# Substitutions in a nanobody against a Flavobacterium C40 peptidase

The target was a C40 family peptidase from Flavobacterium.

Target sequence: MKKIFFIFISLLFINLLQAQNSVNNFDIADLYDGEVETLLNKSYKDSLQKAKKANKKDVFAFFKKNKKELKKIEFDNLIEDIDLFLVNNKIIDSAKSYLGTPYRYGGMSMNGIDCSALILNAFQKNNYELPRTSFAQSKLGKKIKKNKADIGDLIFFKTTRRNIVSHVGIVVENRNGSIMFIHASSSRGVTISSLDSETYFKKRFAKIKRIIG

Starting nanobody, numbered sequentially: QVQLQESGGGLVQAGGSLRLSCAASGRTSSIRATGWYRQAPGKEREFVATISRRGNTNYADSVKGRFTISRDNAKNTVYLQMNSLKPEDTAVYYCAASRQLPVYPNDFSERFIDYWGQGTQVTVSS

The predicted pose of the binder on its target:
Amino acid sequence: MKKIFFIFISLLFINLLQAQNSVNNFDIADLYDGEVETLLNKSYKDSLQKAKKANKKDVFAFFKKNKKELKKIEFDNLIEDIDLFLVNNKIIDSAKSYLGTPYRYGGMSMNGIDCSALILNAFQKNNYELPRTSFAQSKLGKKIKKNKADIGDLIFFKTTRRNIVSHVGIVVENRNGSIMFIHASSSRGVTISSLDSETYFKKRFAKIKRIIG
Amino acid sequence: QVQLQESGGGLVQAGGSLRLSCAASGRTSSIRATGWYRQAPGKEREFVATISRRGNTNYADSVKGRFTISRDNAKNTVYLQMNSLKPEDTAVYYCAASRQLPVYPNDFSERFIDYWGQGTQVTVSS
């Protein structure tokens, strides 16, 4: 949500038609820093106005004196947010290349794939190595609250009686808590499912993990 | 393209403190994460700590609570504050940088390191 907002604003103010076409192969650090800095200056001015309304003594003078350092911090945050968005979209595109592939326990190919192999293959194509099983994958990364889930996060389920993680997918969308995820379903093959509209997955939800970051 | 220069190493007694610095120069905007590795005599090089551009940190279990990694955005410099030093911390400490964000929380794989510093010796006497 905020990451999509920053990327959208950056593309609009950079005034480069090719920037939209290059989002997937794009390194924001190679753009004109001046134009990205202008976008950060707007955010800085909004933050300054908010601080001024909070009636803090000498807040305006403090921000004016420290403007360069505040812009640098916001720039680093923007770069990382765009970088995460781009790499996560590449991972999702790699997973989507398996759409319709039938499920196969222990499978790792277009002829048949299981839930954790889909994750492993999508990450590996993008230079990230993950463990082979959904259980081991669930031990990686930072735990993310459901309402904070974002594209590229791993979503885990307990689908057996053993009360351990046994299924995994990749979040492809979260619109105000409506989570969509790509996974290899034993009954449907590689597909995109909705957490909220599928009672089976809603009841078996275990956790969300952010792997890259 | 990118040069990493370590400083702050030296000899210190057990229980003491040191602060290592890693100054980056060249095309520093391409760096996504910076960290520290160390290599003790007769041992394989091991991960110590990493920090992303945003300030997300990870540490090896052996140094958690004693070491702190931080960065100065304005100086393109990353610091490793090492407190409560033990003889086991004796090693050459290498600054390392990657153009790729690490896997969270702890596995900053050496295969992702694009740039290495020359190393700085830390010796902790008993």

All structures and outcomes described here were computed, and none was confirmed by experiment.

## Step 1: L101F

L101F replaced a CDR3 leucine that lay against target Glu80, Leu84 and Ile212 and hydrogen-bonded through its backbone to Tyr128. When the binder underwent this substitution, the complex was predicted to form more readily, and the variant became the template, the design on which further changes were made.

Phe101 kept the backbone bond and met target Asp83, Leu84, Val87 and Gly213, while the pose shifted and salt bridges rearranged. The larger ring probably covered this partly nonpolar helix face better.

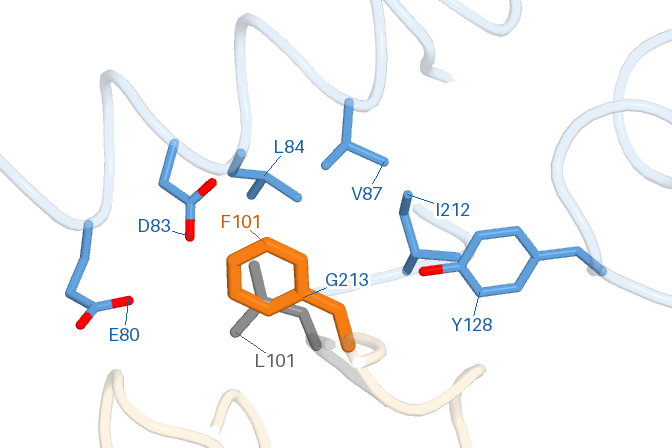
L101F, with the old side chain gray, the new one orange and target residues, including Asp83, Leu84 and Val87, blue. Here and below, any dashes link polar atoms that lie close in one sampled model; the text goes by what most predictions agree on, which may be fewer bonds.

## Step 2: S29F

S29F changed a CDR1 serine that had no lasting contact with the target. With it, predicted binding held steady, and the template was unchanged. Phe29 reached target Ile79 and Asp83, but the added contact brought no evident benefit.

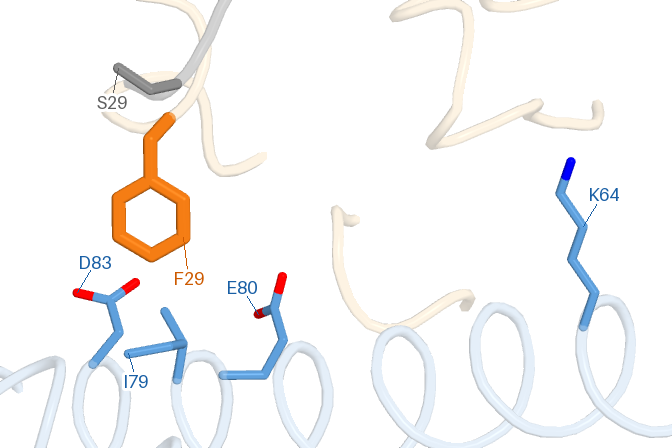
S29F beside target Ile79, Glu80 and Asp83.

## Step 3: R54Q/Y104P

R54Q/Y104P altered a CDR2 arginine that touched target Glu80 and paired with Asp81, and a CDR3 tyrosine whose backbone bonded to those of target Gly141 and Ile211. Predicted binding went down sharply, and the pair was dropped.

No reliable pose emerged. Proline lacks an amide hydrogen and may have disrupted the backbone pairing, although the lost charge could also have mattered.

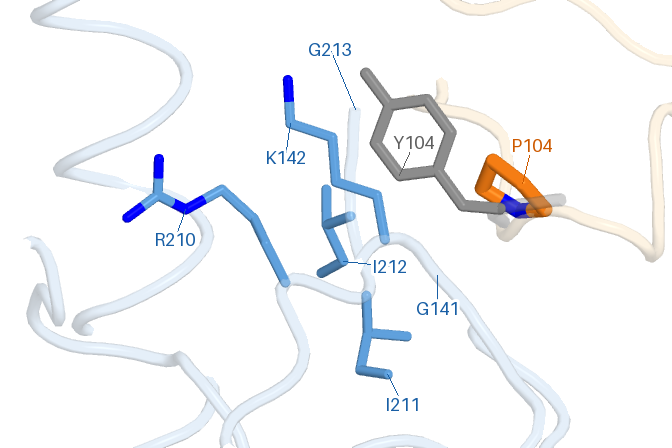
Y104P with target Gly141, Lys142 and Ile211.

## Step 4: Q100Y

Q100Y replaced a CDR3 glutamine that rested on target Asn127 and Tyr128 and hydrogen-bonded to the Asn127 backbone. After this change, the complex was expected to form less readily, so Gln100 stayed.

Tyr100 touched the same residues but bonded to the Asn127 side chain instead. The backbone was perhaps the better anchor.

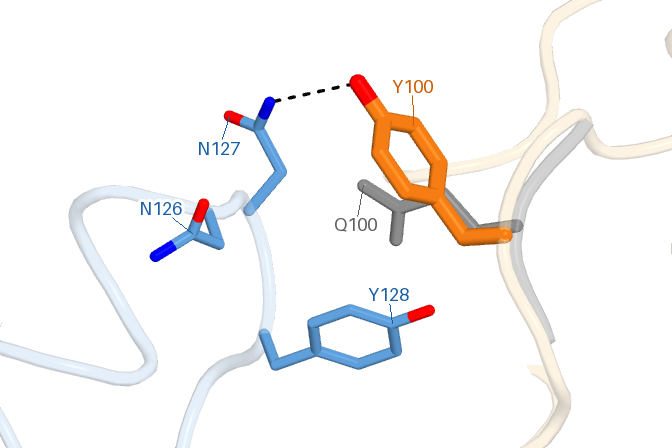
Q100Y beside target Asn126, Asn127 and Tyr128.

## Step 5: F101K/Y104I

F101K/Y104I exchanged two binder rings, the first lying on target Leu84 and Val87, the second on Gly141, Lys142, Ile212 and Gly213. With both substitutions, modelled binding weakened greatly, and neither was kept.

The variant could not be placed with confidence. A charge beside nonpolar residues is plausibly costly, but its effect was not separated from that of Ile104.

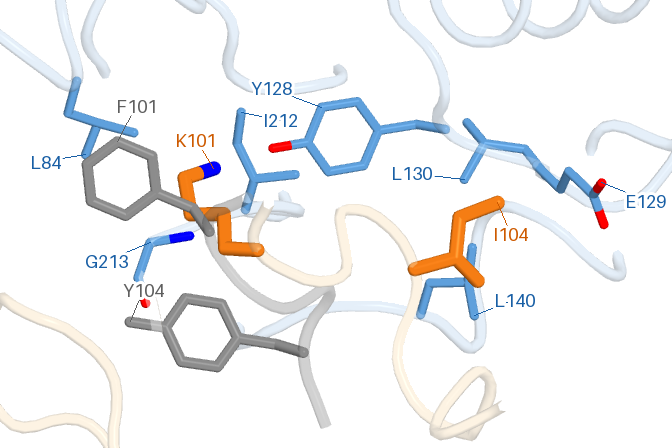
F101K/Y104I laid onto the template's pose, with target Leu84, Tyr128, Leu140 and Ile212.

## Step 6: P102W

P102W replaced a CDR3 proline whose backbone bonded to that of Gly213, the last residue of the target chain. Computed binding fell steeply, and Pro102 was retained.

The pose became uncertain, leaving no contacts to interpret. Proline may have held the loop in shape, or tryptophan may have been too bulky.

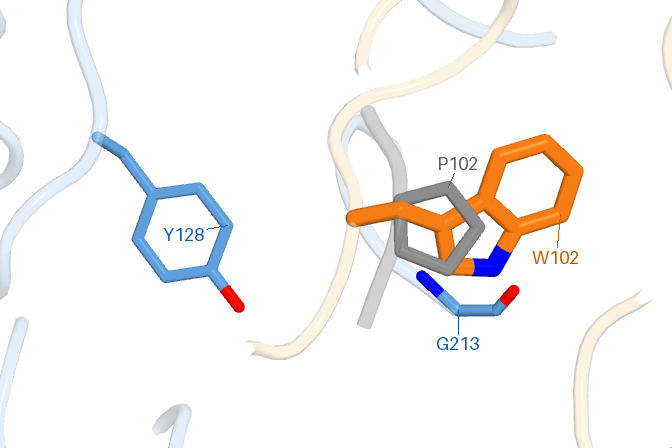
P102W laid onto the template's pose, with target Tyr128 and Gly213.

## Step 7: R32I/Y104S

R32I/Y104S removed a CDR1 arginine salt-bridged to target Asp83, together with the tyrosine beside target Gly141 and Lys142. Once the binder carried both, the complex was predicted to form far less readily, and the template stood.

No dependable pose was found. Losing the ion pair, the ring's packing or both could have been responsible.

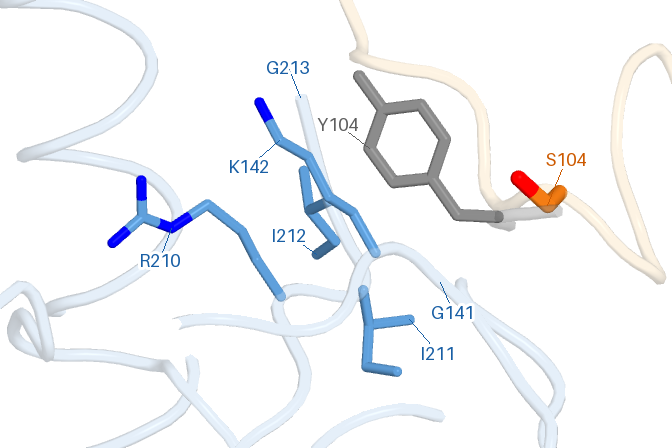
Y104S with target Gly141, Lys142 and Ile211.

## Step 8: N106P/F112K

N106P/F112K changed two peripheral CDR3 residues: Asn106 had no regular partner, and Phe112 only grazed target Asn127. With this pair, predicted binding improved, and the variant became the template.

Pro106 also lacked a partner, and Lys112 merely brushed target Asn127 and Tyr128. The pose shifted, giving binder Arg54 a salt bridge to target Glu80 and bringing Phe101 onto target Glu80 and Ile212, while some contacts with Asn127 and Gly213 lapsed. Local contacts did not explain the gain, which may have come from a change in loop shape.

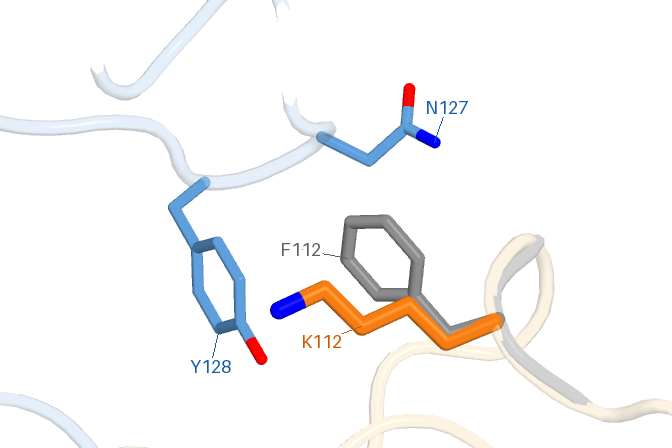
F112K, with the old binder laid onto the new pose, near target Asn127 and Tyr128.

## Step 9: S29F/R32K

S29F/R32K acted on CDR1, where Ser29 now skimmed target Asp76 and Arg32 paired with target Asp83. Predicted binding went up, and both substitutions entered the template.

Phe29 settled on target Ile79, Lys32 kept the salt bridge while packing against Asp83, and binder Phe101 regained target Gly213. The slimmer cation may have fitted better beside the ring. S29F alone had been neutral, but on an earlier template, so neither substitution could take sole credit.

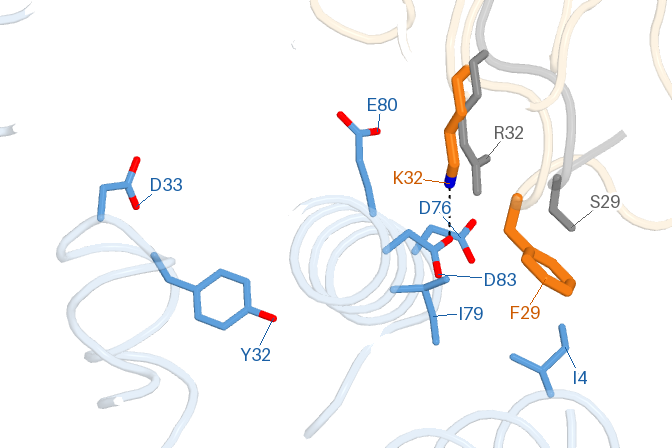
S29F/R32K with target Asp76, Ile79 and Asp83.

## Step 10: S52F/V103L

S52F/V103L enlarged a CDR2 serine in faint contact with target Gly213 and a CDR3 valine seated on target Tyr128 and Ile211. After these changes, the complex was expected to form less readily, and both were discarded.

Phe52 found no stable partner. Leu103 added target Leu130, but the pose moved and binder Tyr104 lost packing against target Lys142, Arg210 and Ile211. Extra bulk at 103 possibly displaced its neighbour.

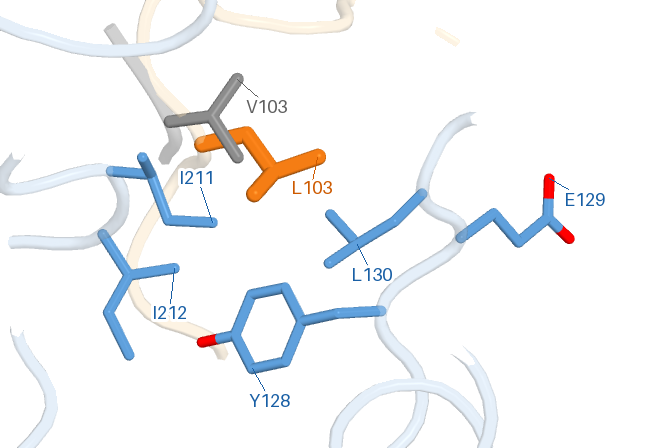
V103L among target Tyr128, Leu130 and Ile211.

## Step 11: Q100L/K112F

Q100L/K112F replaced the glutamine bonded to the target's Asn127 backbone and reverted the lysine at the fringe of Asn127 and Tyr128. With the two together, modelled binding weakened severely, and the template was kept.

Both new side chains touched Asn127, but leucine could not supply the hydrogen bond. That loss probably contributed, as might the partial reversal of step 8.

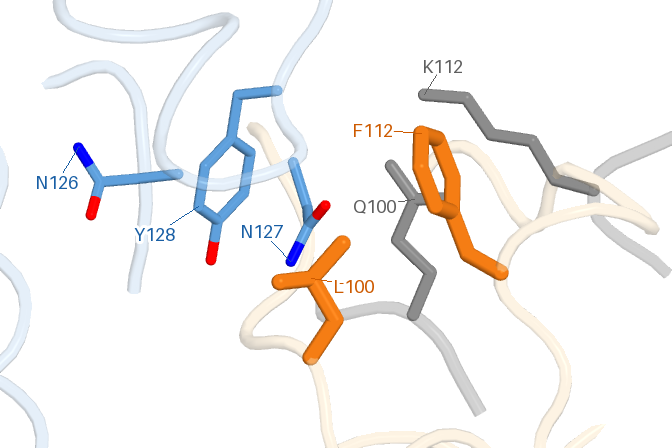
Q100L/K112F beside target Asn126, Asn127 and Tyr128.

## Step 12: R53Y/P102T

R53Y/P102T changed a CDR2 arginine paired with target Glu80 and the proline bonded to target Gly213. Computed binding dropped a long way, and the pair was set aside.

Thr102 preserved the backbone bond and Tyr53 still touched Glu80, but that glutamate lost its salt bridges to binder positions 53 and 54. Poorer charge pairing and a looser CDR3 were both plausible causes.

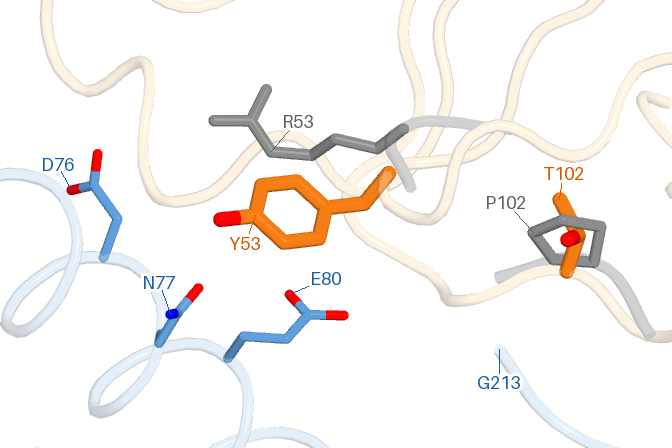
R53Y/P102T with target Glu80 and Gly213.

## Step 13: Q100N/Y104D

Q100N/Y104D shortened the amide bonded to target Asn127 and removed the ring spanning target Gly141, Lys142 and Arg210 through Gly213. For this binder, the complex was predicted to form less readily, and the template remained.

Both positions kept their hydrogen bonds in a shifted pose, but Asp104 packed only against Gly141. This suggested that the ring's broad contact mattered beyond the backbone pairing, although Q100N could have shared the cost.

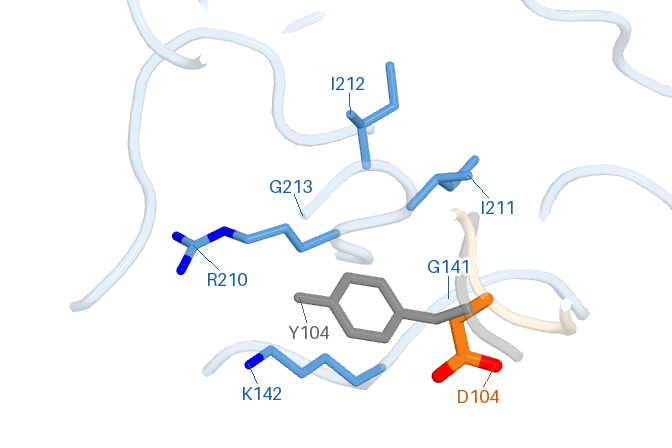
Y104D with target Gly141, Lys142, Arg210 and Ile211.

## Step 14: F101Y/Y104G

F101Y/Y104G added a hydroxyl to the ring on target Leu84 and Val87 and stripped the side chain from the residue paired with target Gly141 and Ile211. With these substitutions, predicted binding weakened greatly, and neither was adopted.

The pose changed. Tyr101 hydrogen-bonded to target Glu80 and Asp83 but lost Val87 and the bond to Tyr128, while Gly104 lost both backbone bonds. The new polar contacts apparently could not offset those losses.

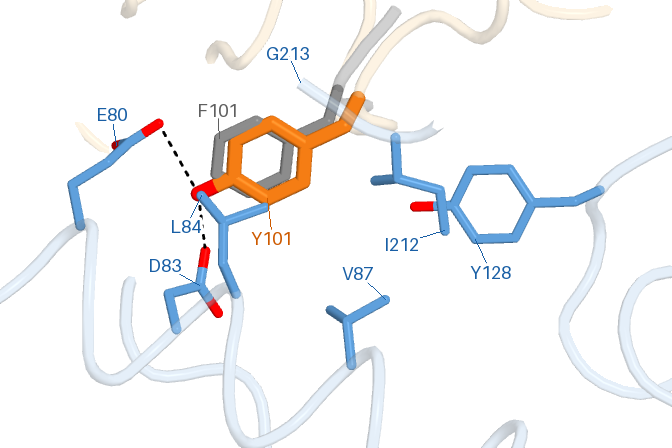
F101Y with target Glu80, Asp83, Leu84 and Val87.

## Step 15: S52Q/V103W

S52Q/V103W replaced the serine at the edge of target Gly213 and the valine on target Tyr128 and Ile211. Modelled binding went down steeply, and the template was unchanged.

Gln52 remained marginal, while Trp103 additionally reached target Glu129 and Leu130. The pose shifted, breaking the backbone bonds from binder Pro102 and Tyr104 to target Gly213 and Gly141, respectively. As in step 10, a larger residue at 103 may have pushed the loop out of place.

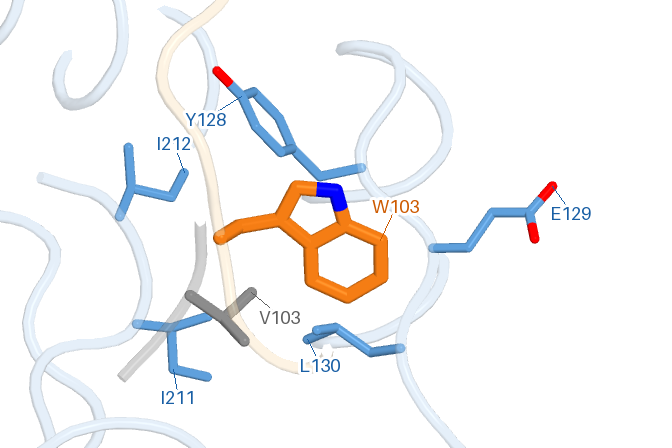
V103W among target Tyr128, Glu129, Leu130 and Ile211.

## Step 16: R54Y

R54Y replaced the arginine that bridged target Glu80 and Asp81. When the binder underwent this substitution, the complex was expected to form less readily, so Arg54 stayed.

Tyr54 hydrogen-bonded to Asp81 and the Glu80 backbone and touched target Leu84 and Gly213, while binder Phe101 and Tyr104 each lost some packing. Neutral contacts seemed a poor exchange for charge on this acidic helix.

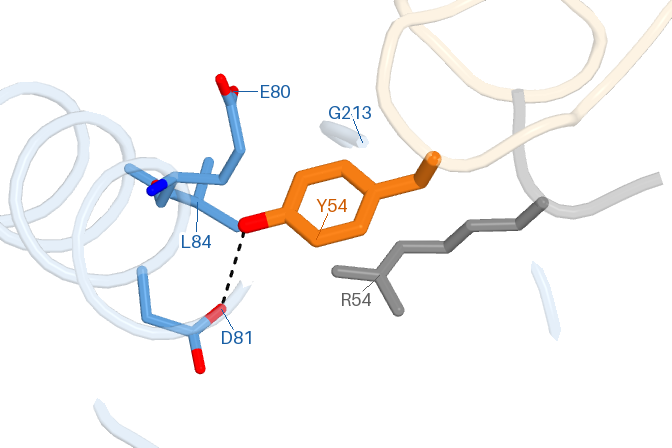
R54Y with target Glu80, Asp81, Leu84 and Gly213.

## The resulting design

The best design came from step 9 and carried S29F/R32K/L101F/N106P/F112K. It was predicted to bind far better than the start, with moderate confidence in the modelled interface.

Final sequence: QVQLQESGGGLVQAGGSLRLSCAASGRTFSIKATGWYRQAPGKEREFVATISRRGNTNYADSVKGRFTISRDNAKNTVYLQMNSLKPEDTAVYYCAASRQFPVYPPDFSERKIDYWGQGTQVTVSS

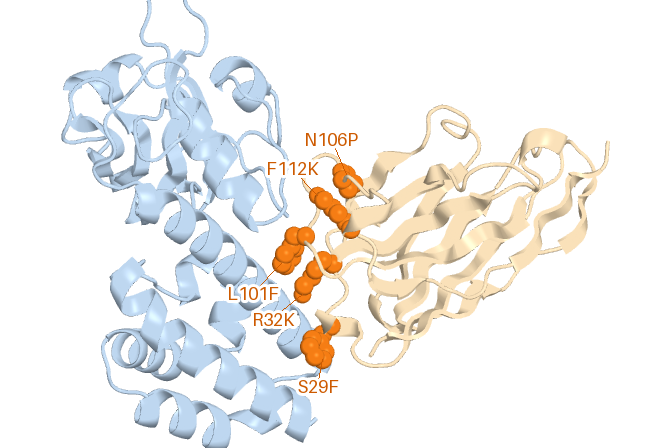
The final complex, with the target pale blue, the binder pale orange and side chains that differ from the start as orange spheres.

## What the predictions favored

The predictions favored a closely fitted CDR3. Gln100 supplied an amide for the target's Asn127 backbone, and Phe101 a nonpolar ring for target Leu84 and Val87. Pro102 bonded to target Gly213, a compact Val103 sat on target Tyr128 and Ile211, and Tyr104 combined broad packing with backbone bonds to target Gly141 and Ile211.

Along the target's acidic helix, they favored cations at binder positions 32, 53 and 54, facing Glu80, Asp81 and Asp83. Binder Phe29, Lys32, Pro106 and Lys112 gave gains only as members of pairs.

The predictions disfavored tyrosine at 54 or 100 and tryptophan at 102. On the less direct evidence of paired substitutions, they also argued against enlarging Val103, making position 101 more polar, neutralizing 32 or 53, and removing the ring at 104.